Engineer: How does an antibody grip a mostly helical surface where hydrophobic side chains lie beside charged ones and backbone groups need hydrogen-bond partners? The target is a bacterial PIN domain-containing protein.

Target sequence: MNVVDSSAWLSYFAGDANAAVFSKPIEQLSELLIPSITITEVFKNVLRQRGEEAALIVTAHMKQGKVIPLDSELAMDAAKFGLIHKLPLADSIIFATA

Starting Fv: VH: QVQLVQSGAEVKKPGSSVKVSCKASGGTFSGYDVSWVRQAPGQGLEWMGGISSVDGIANYAQKFQGRVTITADESTSTAYMELSSLRSEDTAVYYCARDYETDKTSFAIWGQGTMVTVSS VL: DIQMTQSPSTLSASVGDRVTITCRASRDILLFLAWYQQKPGKAPKLLIYLASKLQSGVPSRFSGSGSGTEFTLTISSLQPDDFATYYCQQSSPFAPLTFGGGTKVEIK

Structure prediction before any mutation:
């Protein structure tokens, strides 16, 4: 099972130079773990750029993967990993989901 | 109803610059993104770039990066596109276009177009 | 950049004909496609947005379909006012906007 962060999703939809790196994991959507925080980040960015209907379309696509909620056990694990690896909060949640 | 009114036609020499204005009127601004699209005679539509009303940041098609500057003045509801180092192939009609308020997936509102002719 | 390939480039048709124009994206753009009509000397006019939604004031003989990489614009019964050039345009989030090359619909 693969996990990708929100920047990978944004690059994939942009079709930029990095999109090819992420296209295979993202296109295997049924095998992809989707940390709920990446839904927050992607929705917010698409909402700002293209509006709410666009954001709903993009996140509905993401939800075809296995959405992993931030429960209390995962939250505590994320806090521990964030301190050990000196990660920003969002990155530590994504890392712990993996 | 929002209307986009563009500045008049221009004749320019190679190597010079042109600045086209696009004034919004007849409506309430609730934030706007303005894009610039050009069309050479007998050719298709080409997106040049746009400016976001949310953060004021412009973005540009790679082809025009370094030659185009897009700005906006909220106090006058006017957007500007400046194209520098003009060549004969820059002869085109230049349109400003925008979405309908918060739906930013298409261009529902277009200016009338500004013909820019580049000739020696 | 996301390339949009539009076909045919030119189409001859008679009033009353069913006309179909296709647009292919170089990568998945979900539903982020619009269709425009342009007549000589005029600005483009939005017909369809988000692949299939009809813009206000556009006659119901126009329809759009498709998702992902393949999209179609259909005119169910061509009218004299419909002889024009048609463009597709993708608006995938975070990508530079790109247009198809256009389809000129001419009288047969």
């Amino acid at each position: 099972m693969n996990v990708v962060d929100s920047s990978a999703w944004l690059s994939y939809f942009a079709g930029d130079a990095n999109a090819a790196v992420f296209s295979k994991p993202i296109e295997q959507l049924s095998e992809l773990l989707i940390p709920s925080i990446t839904i927050t980040e992607v929705f917010k960015n698409v909402l700002r750029q293209r509006g709410e209907e666009a954001a709903l379309i993009v996140t509905a696509h993401m939800k075809q993967g296995k959405v992993i909620p931030l429960d209390s056990e995962l939250a505590m694990d994320a806090a521990k990993f964030g301190l050990i690896h000196k990660l920003p909060l969002a990155d530590s949640i994504i890392f712990a989901t993996a | 109803q929002v209307q986009l009114v563009q500045s008049g036609a221009e004749v320019k020499k190679p190597g010079s610059s042109v600045k086209v204005s696009c004034k919004a009127s007849g409506g309430t601004f609730s934030g706007y993104d303005v894009s610039w699209v050009r069309q050479a005679p007998g050719q298709g539509l080409e997106w040049m770039g746009g400016i976001s009303s949310v953060d004021g940041i412009a973005n540009y098609a790679q082809k025009f990066q370094g030659r185009v500057t897009i700005t906006a003045d909220e106090s006058t509801s006017t957007a500007y596109m400046e194209l520098s180092s003009l060549r004969s192939e820059d002869t085109a009609v230049y349109y400003c276009a925008r979405d309908y308020e918060t739906d930013k997936t298409s261009f529902a509102i277009w200016g009338q177009g500004t013909m820019v002719t580049v000739s020696s | 950049d996301i390339q949009m390939t539009q076909s045919p480039s030119t189409l001859s048709a008679s009033v009353g004909d069913r006309v179909t124009i296709t647009c292919r994206a170089s990568r998945d753009i979900l539903l982020f496609l619009a269709w425009y009509q342009q007549k000589p000397g005029k600005a483009p006019k939005l017909l369809i947005y988000l692949a299939s939604k009809l813009q206000s004031g556009v006659p119901s003989r126009f329809s759009g379909s498709g998702s992902g990489t393949e999209f179609t614009l259909t005119i169910s019964s061509l009218q004299p006012d419909d002889f024009a050039t048609y463009y597709c345009q993708q608006s995938s989030p975070f990508a530079p906007l790109t247009f198809g090359g256009g389809t000129k619909v001419e009288i047969k």

Analyst: It has to cover the greasy parts while satisfying the polar ones. Every structure and binding change here is computed from a model, and none is measured. Numbering is sequential along each chain. Binder residues carry VH or VL, and all others belong to the target. Each round is compared with the parent sequence, the best design so far.

Engineer: VL Ala95, in CDR-L3, rests against Ala14. Will VL p.Ala95Val let the binder engage the target more strongly?

Analyst: No, less strongly, by prediction. Valine keeps that contact and gains a backbone hydrogen bond to Arg50, but VL Ser92 loses its bond to Phe13 and VL Arg27 its packing against Tyr12. The added bulk may shift the loop.

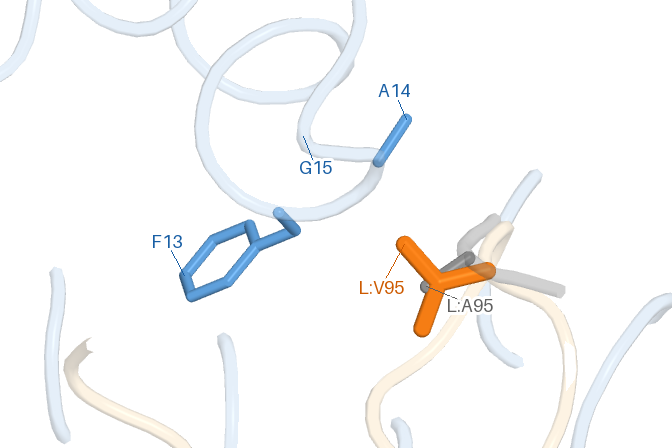
VL p.Ala95Val, with the old side chain gray, the new one orange, and target Phe13, Ala14 and Gly15 blue. Dashes in these pictures mark polar contacts in a single prediction; the text counts only contacts that most of the models share.

Engineer: VL Lys53, in CDR-L2, forms a salt bridge with Glu53. Assuming VL p.Lys53Met + p.Ala95Tyr were built, would it beat the parent sequence?

Analyst: Probably not; it is predicted to fall far short. Methionine finds no steady partner, tyrosine only grazes Ala14 and Arg50, and backbone bonds to Arg50 are rearranged or lost. Either lost charge or added bulk could be responsible.

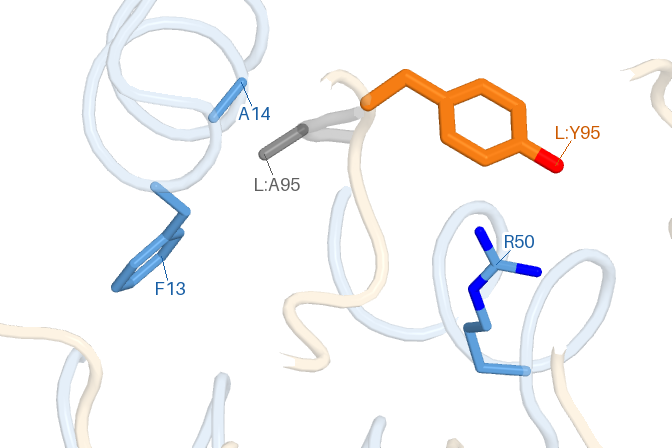
VL p.Ala95Tyr beside target Phe13, Ala14 and Arg50.

Engineer: VL Phe94, in CDR-L3, contacts Leu10, Ala14, Asn45, Val46 and Gln49, and its backbone bonds to Gln49. Does VL p.Phe94Trp lose affinity?

Analyst: Yes, much predicted affinity is lost. Tryptophan reaches Phe13 and Val58 but leaves Asn45 and Gln49, while hydrogen bonds elsewhere to the Phe13 and Arg50 backbones disappear. The larger ring probably disturbs the loop's seating.

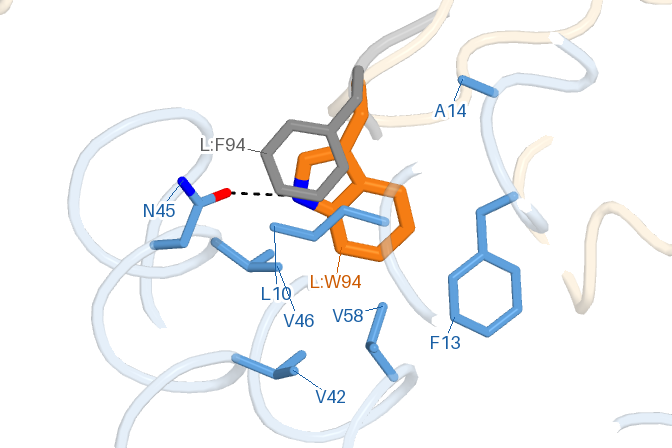
VL p.Phe94Trp among target Leu10, Phe13, Ala14, Val46 and Val58.

Engineer: VL Arg27, in CDR-L1, lies against Tyr12 and Gly15 and bonds to the Tyr12 backbone. Will VL p.Arg27Gly strengthen engagement?

Analyst: No, modelled binding is weaker. Glycine makes no lasting contact, and VL Phe94 lets go of Gln49. New contacts, including a backbone bond between VL Asp1 and Gly15, apparently cannot replace the arginine's hold.

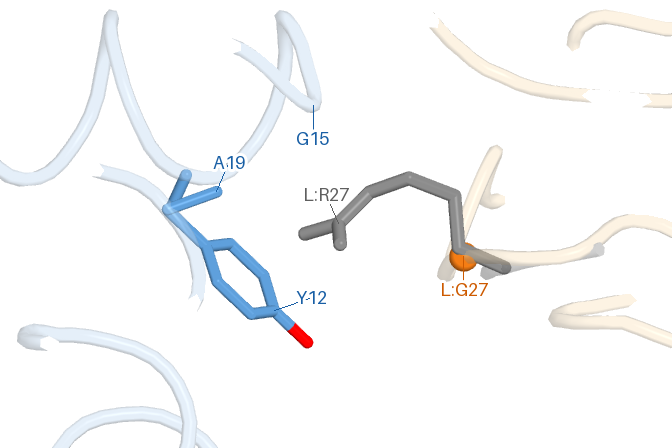
VL p.Arg27Gly near target Tyr12, Gly15 and Ala19.

Engineer: VH Lys104, in CDR-H3, lies along Gln49 and Arg50 and pairs backbone to backbone with Arg50. If built, would VH p.Lys104Asp outperform the parent sequence?

Analyst: Probably not; it is expected to fall short. Aspartate only brushes Arg50, and VL Pro93 loses its packing. An acid near arginine looks attractive, but a long, positive side chain seems to suit this spot better.

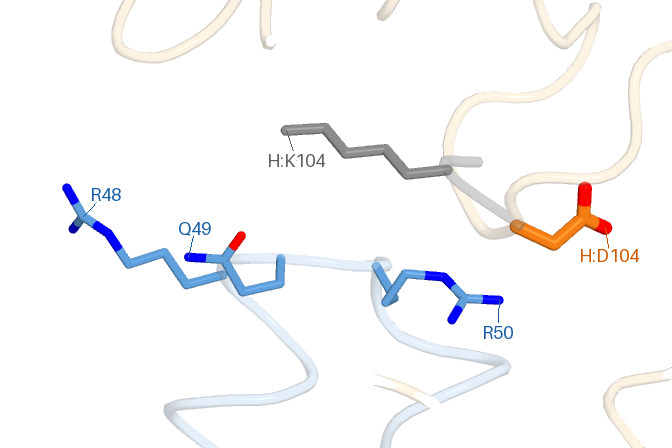
VH p.Lys104Asp beside target Arg48, Gln49 and Arg50.

Engineer: VL Leu30, in CDR-L1, nestles among Phe13, Ile57, Val58 and His61. Does VL p.Leu30Tyr cost affinity?

Analyst: Yes, the predicted loss is large. The model cannot place the binder reliably, so there are no contacts to interpret. Tyrosine may be too large for this mostly hydrophobic patch.

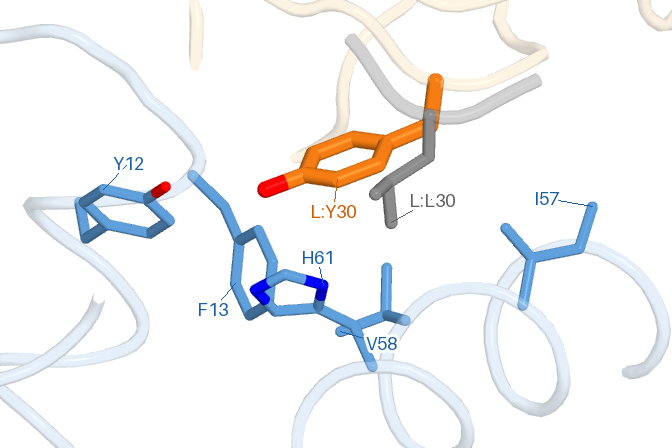
VL p.Leu30Tyr with target Phe13, Ile57, Val58 and His61.

Engineer: VH Thr102, in CDR-H3, skims Arg50 and Gly51, while VL Pro93, in CDR-L3, presses on Val46 and Arg50. Will VH p.Thr102Asn + VL p.Pro93Met bind more strongly?

Analyst: No, less strongly in the model. Asparagine has no stable contact. Methionine touches Phe13, Arg50 and Val58, but VL Ser92 loses its backbone bond to Arg50. Proline's rigidity may matter, though the substitutions cannot be separated.

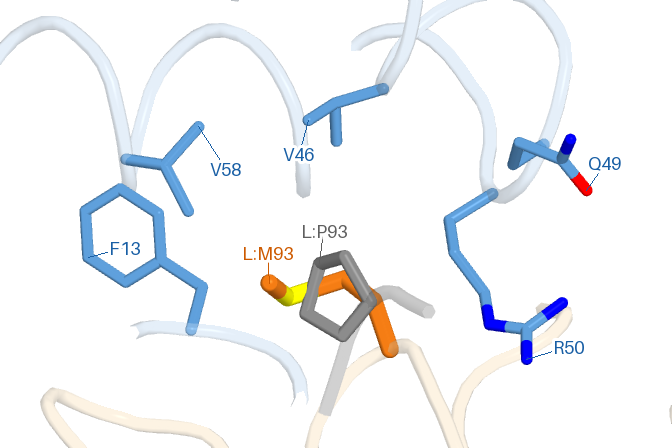
VL p.Pro93Met among target Phe13, Val46, Arg50 and Val58.

Engineer: VL p.Pro93Leu + p.Phe94Leu replaces neighbours that both touch Val46. Were it built, would it beat the parent sequence?

Analyst: Probably not; computed binding falls far short. VL Leu93 adds Phe13 and Val58, while VL Leu94 keeps only Leu10 and Ala14. Its bond to Gln49 goes, as does the backbone pairing of VH Lys104 with Arg50, suggesting a change in loop shape.

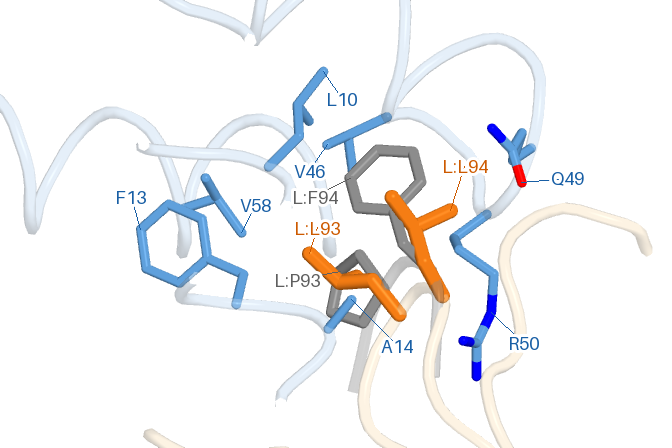
VL p.Pro93Leu + p.Phe94Leu with target Leu10, Phe13, Ala14, Val46 and Arg50.

Engineer: VH p.Lys104Arg + VL p.Pro93Trp changes residues that each lean on Arg50. Does it lose affinity?

Analyst: Yes, heavily, the predictions say. Arginine bonds to the Arg48 and Gln49 backbones, and tryptophan spreads onto Leu10, Phe13 and Val58. However, VL Ser91 and VL Ser92 lose their backbone bonds to Arg50, which may outweigh the extra packing.

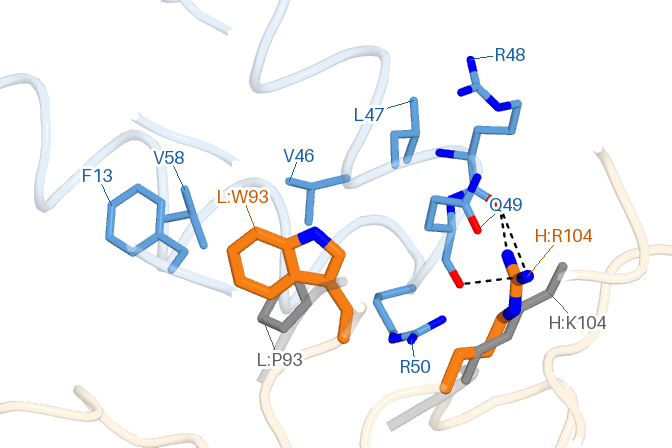
VH p.Lys104Arg + VL p.Pro93Trp near target Phe13, Arg48, Gln49 and Arg50.

Engineer: VL p.Leu30Lys + p.Phe94Arg replaces the leucine against Phe13 and Ile57 and the ring against Leu10 and Val46. Will it engage more strongly?

Analyst: No, far less strongly, by prediction. No dependable arrangement of the complex emerges. Burying charges against hydrophobic surface is a plausible cause, but neither substitution can be singled out.

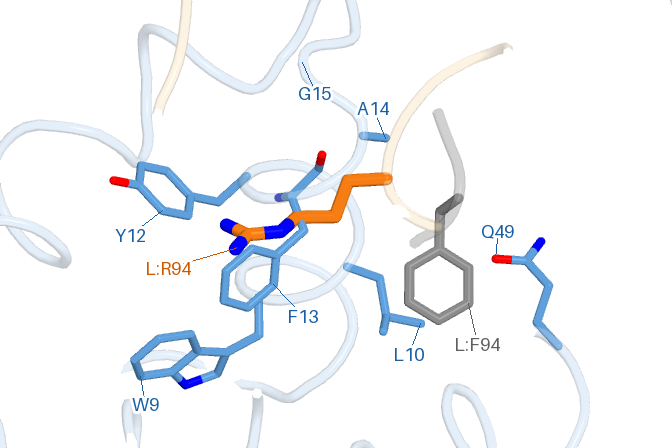
VL p.Phe94Arg, laid onto the earlier design's pose, with target Leu10, Phe13, Ala14 and Gln49.

Engineer: Assuming VL p.Pro93Tyr were built alone, replacing the proline against Val46 and Arg50, would it beat the parent sequence?

Analyst: Probably not; it is expected to fall far short. Its placement is too uncertain to read contacts from. Losing proline's backbone constraint, adding a large ring, or both could explain the drop.

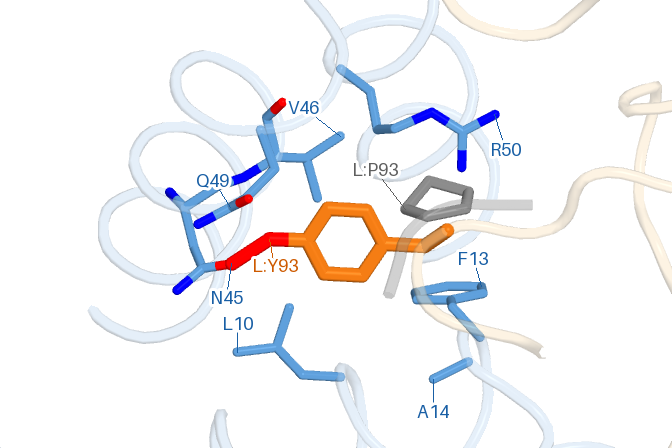
VL p.Pro93Tyr near target Phe13, Val46, Gln49 and Arg50.

Engineer: In CDR-H3, VH Thr102 skims Arg50 and Gly51, and VH Asp103 just reaches Arg50. Does VH p.Thr102Asp + p.Asp103Asn lose affinity?

Analyst: No, it gains predicted affinity and becomes the parent sequence. VH Asp102 grazes Gly51 and Glu52, and VH Asn103 grazes Arg50. These faint contacts don't explain the gain; moving the negative charge might favor a suitable loop shape.

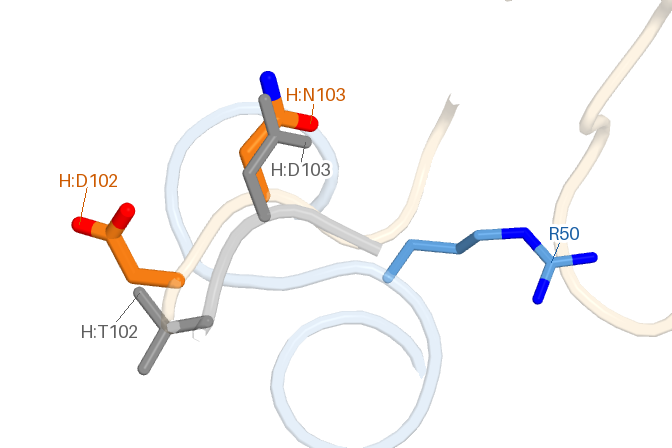
VH p.Thr102Asp + p.Asp103Asn beside target Arg50.

Engineer: Will VH p.Lys104Arg by itself, replacing the lysine along Gln49 and Arg50, make this parent sequence engage more strongly?

Analyst: No, about as strongly in the model, so lysine stays. Arginine keeps the packing and backbone pairing with Arg50 and bonds to the Leu47 and Arg48 backbones. Either long cation seems adequate, which points to tryptophan as the likelier problem in the earlier pairing.

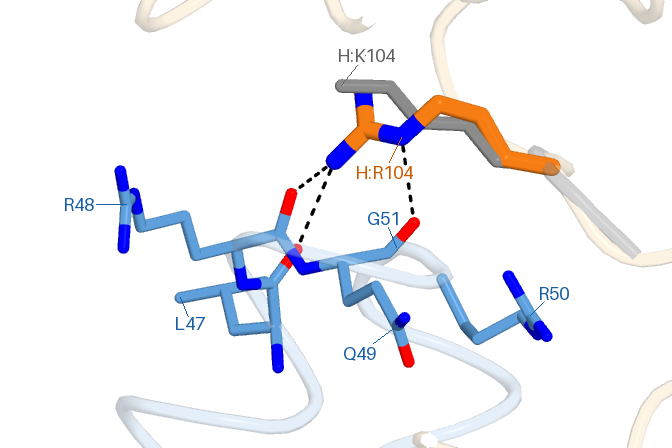
VH p.Lys104Arg with target Leu47, Arg48, Gln49 and Arg50.

Engineer: VL Ser92, in CDR-L3, bonds to Arg50 and the Phe13 backbone, and VL Phe94 covers the patch around Val46. If built, would VL p.Ser92Thr + p.Phe94Gln bind better?

Analyst: Probably not; it is predicted to fall short. Glutamine adds a hydrogen bond to Gln49 but leaves Asn45 and Val46. Threonine still holds Arg50 but trades the Phe13 bond for simple packing. That trade may be costly, though neither effect is isolated.

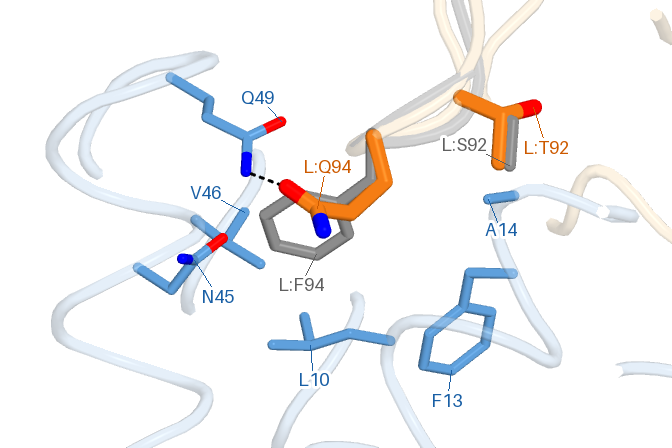
VL p.Ser92Thr + p.Phe94Gln near target Leu10, Phe13, Ala14 and Gln49.

Engineer: VL Leu97, in CDR-L3, hardly reaches Arg50, while VL Pro93 sits against it and Val46. Does VL p.Pro93Trp + p.Leu97Trp give up affinity?

Analyst: Yes, a great deal, as computed. Both rings meet Arg50, and VL Trp93 also covers Leu10, Phe13, Ala14 and Val46. Yet VH Thr105 and VL Ser91 lose their hold on Arg50, which suggests crowding.

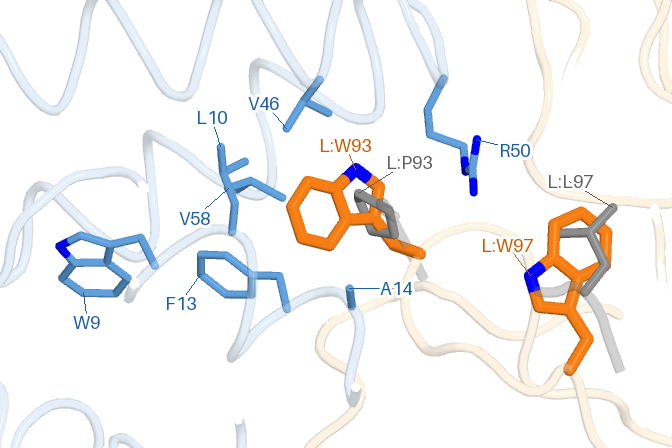
VL p.Pro93Trp + p.Leu97Trp among target Leu10, Phe13, Val46 and Arg50.

Engineer: VL p.Phe94Gly removes the ring touching Leu10, Ala14, Asn45, Val46 and Gln49. Will the binder engage more strongly?

Analyst: Yes, more strongly, by prediction, and this becomes the parent sequence. The ring's packing is gone, but the backbone bond to Gln49 survives and VL Pro93 gains a backbone pairing with Ala14. Glycine's small size and flexibility probably let the loop settle better.

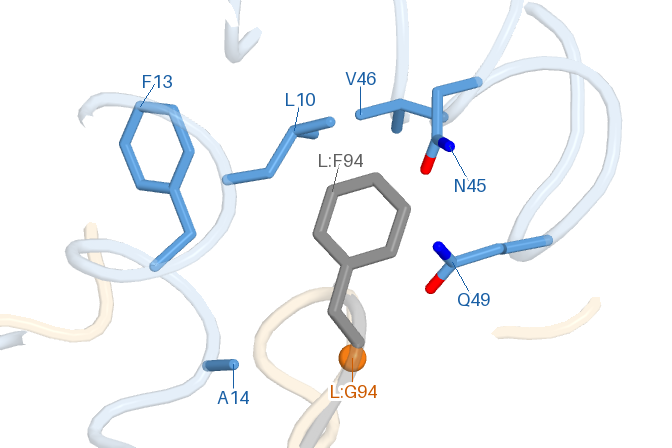
VL p.Phe94Gly with target Leu10, Ala14, Asn45, Val46 and Gln49.

Engineer: VL Phe32, in CDR-L1, covers Ala54, Ile57 and Val58, and VL Gly94 bonds to Gln49. Assuming VL p.Phe32His + p.Gly94Val were built, would it beat the parent sequence?

Analyst: Probably not; modelled binding falls far short, with no trustworthy placement. Histidine may be too polar for that patch, or branched valine may restrict the loop.

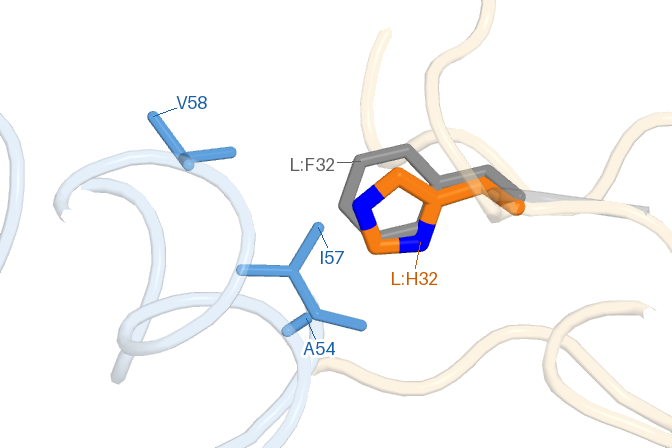
VL p.Phe32His, laid onto the earlier design's pose, with target Ala54, Ile57 and Val58.

Engineer: Which design comes out best?

Analyst: The one carrying VH p.Thr102Asp + VH p.Asp103Asn + VL p.Phe94Gly, which is predicted to bind far better than the start.

Final Fv: VH: QVQLVQSGAEVKKPGSSVKVSCKASGGTFSGYDVSWVRQAPGQGLEWMGGISSVDGIANYAQKFQGRVTITADESTSTAYMELSSLRSEDTAVYYCARDYEDNKTSFAIWGQGTMVTVSS VL: DIQMTQSPSTLSASVGDRVTITCRASRDILLFLAWYQQKPGKAPKLLIYLASKLQSGVPSRFSGSGSGTEFTLTISSLQPDDFATYYCQQSSPGAPLTFGGGTKVEIK

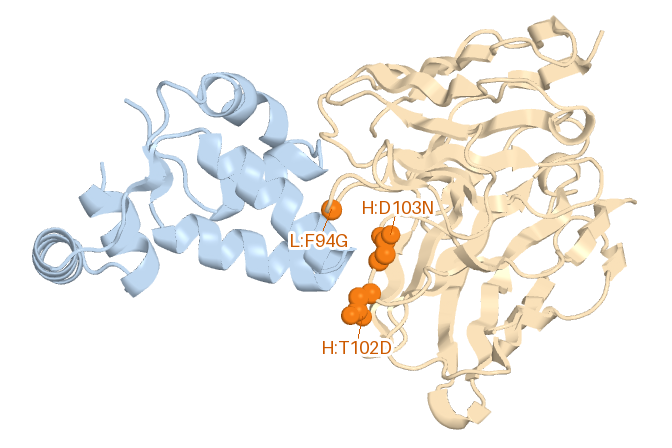
The whole final complex, with the target pale blue, the binder pale orange, and side chains that differ from the start as orange spheres.

Engineer: What does this target want from a binder?

Analyst: The predictions favor hydrophobic cover around Ile57 and Val58, supplied by VL Leu30 and VL Phe32, with the unvaried VL Leu31 and VL Leu50 alongside. Around that patch, VL Arg27 bonds to the Tyr12 backbone and VL Lys53 pairs with Glu53, although VL Phe32 and VL Lys53 are never changed alone.

They also favor a compact CDR-L3. VL Ser91, VL Ser92, VL Pro93, VL Gly94 and VL Ala95 together hydrogen-bond to Phe13, Ala14, Gln49 and Arg50, largely through their backbone. CDR-H3 meets Arg50 with VH Thr105 and a long, positive side chain at VH position 104, and does better with VH Asp102 and VH Asn103 as a pair.

The predictions argue against tyrosine at VL position 30, aspartate at VH position 104, stripping VL Arg27, and enlarging VL positions 93 to 95. In that loop, they favor keeping the backbone's hydrogen bonds over adding side-chain packing.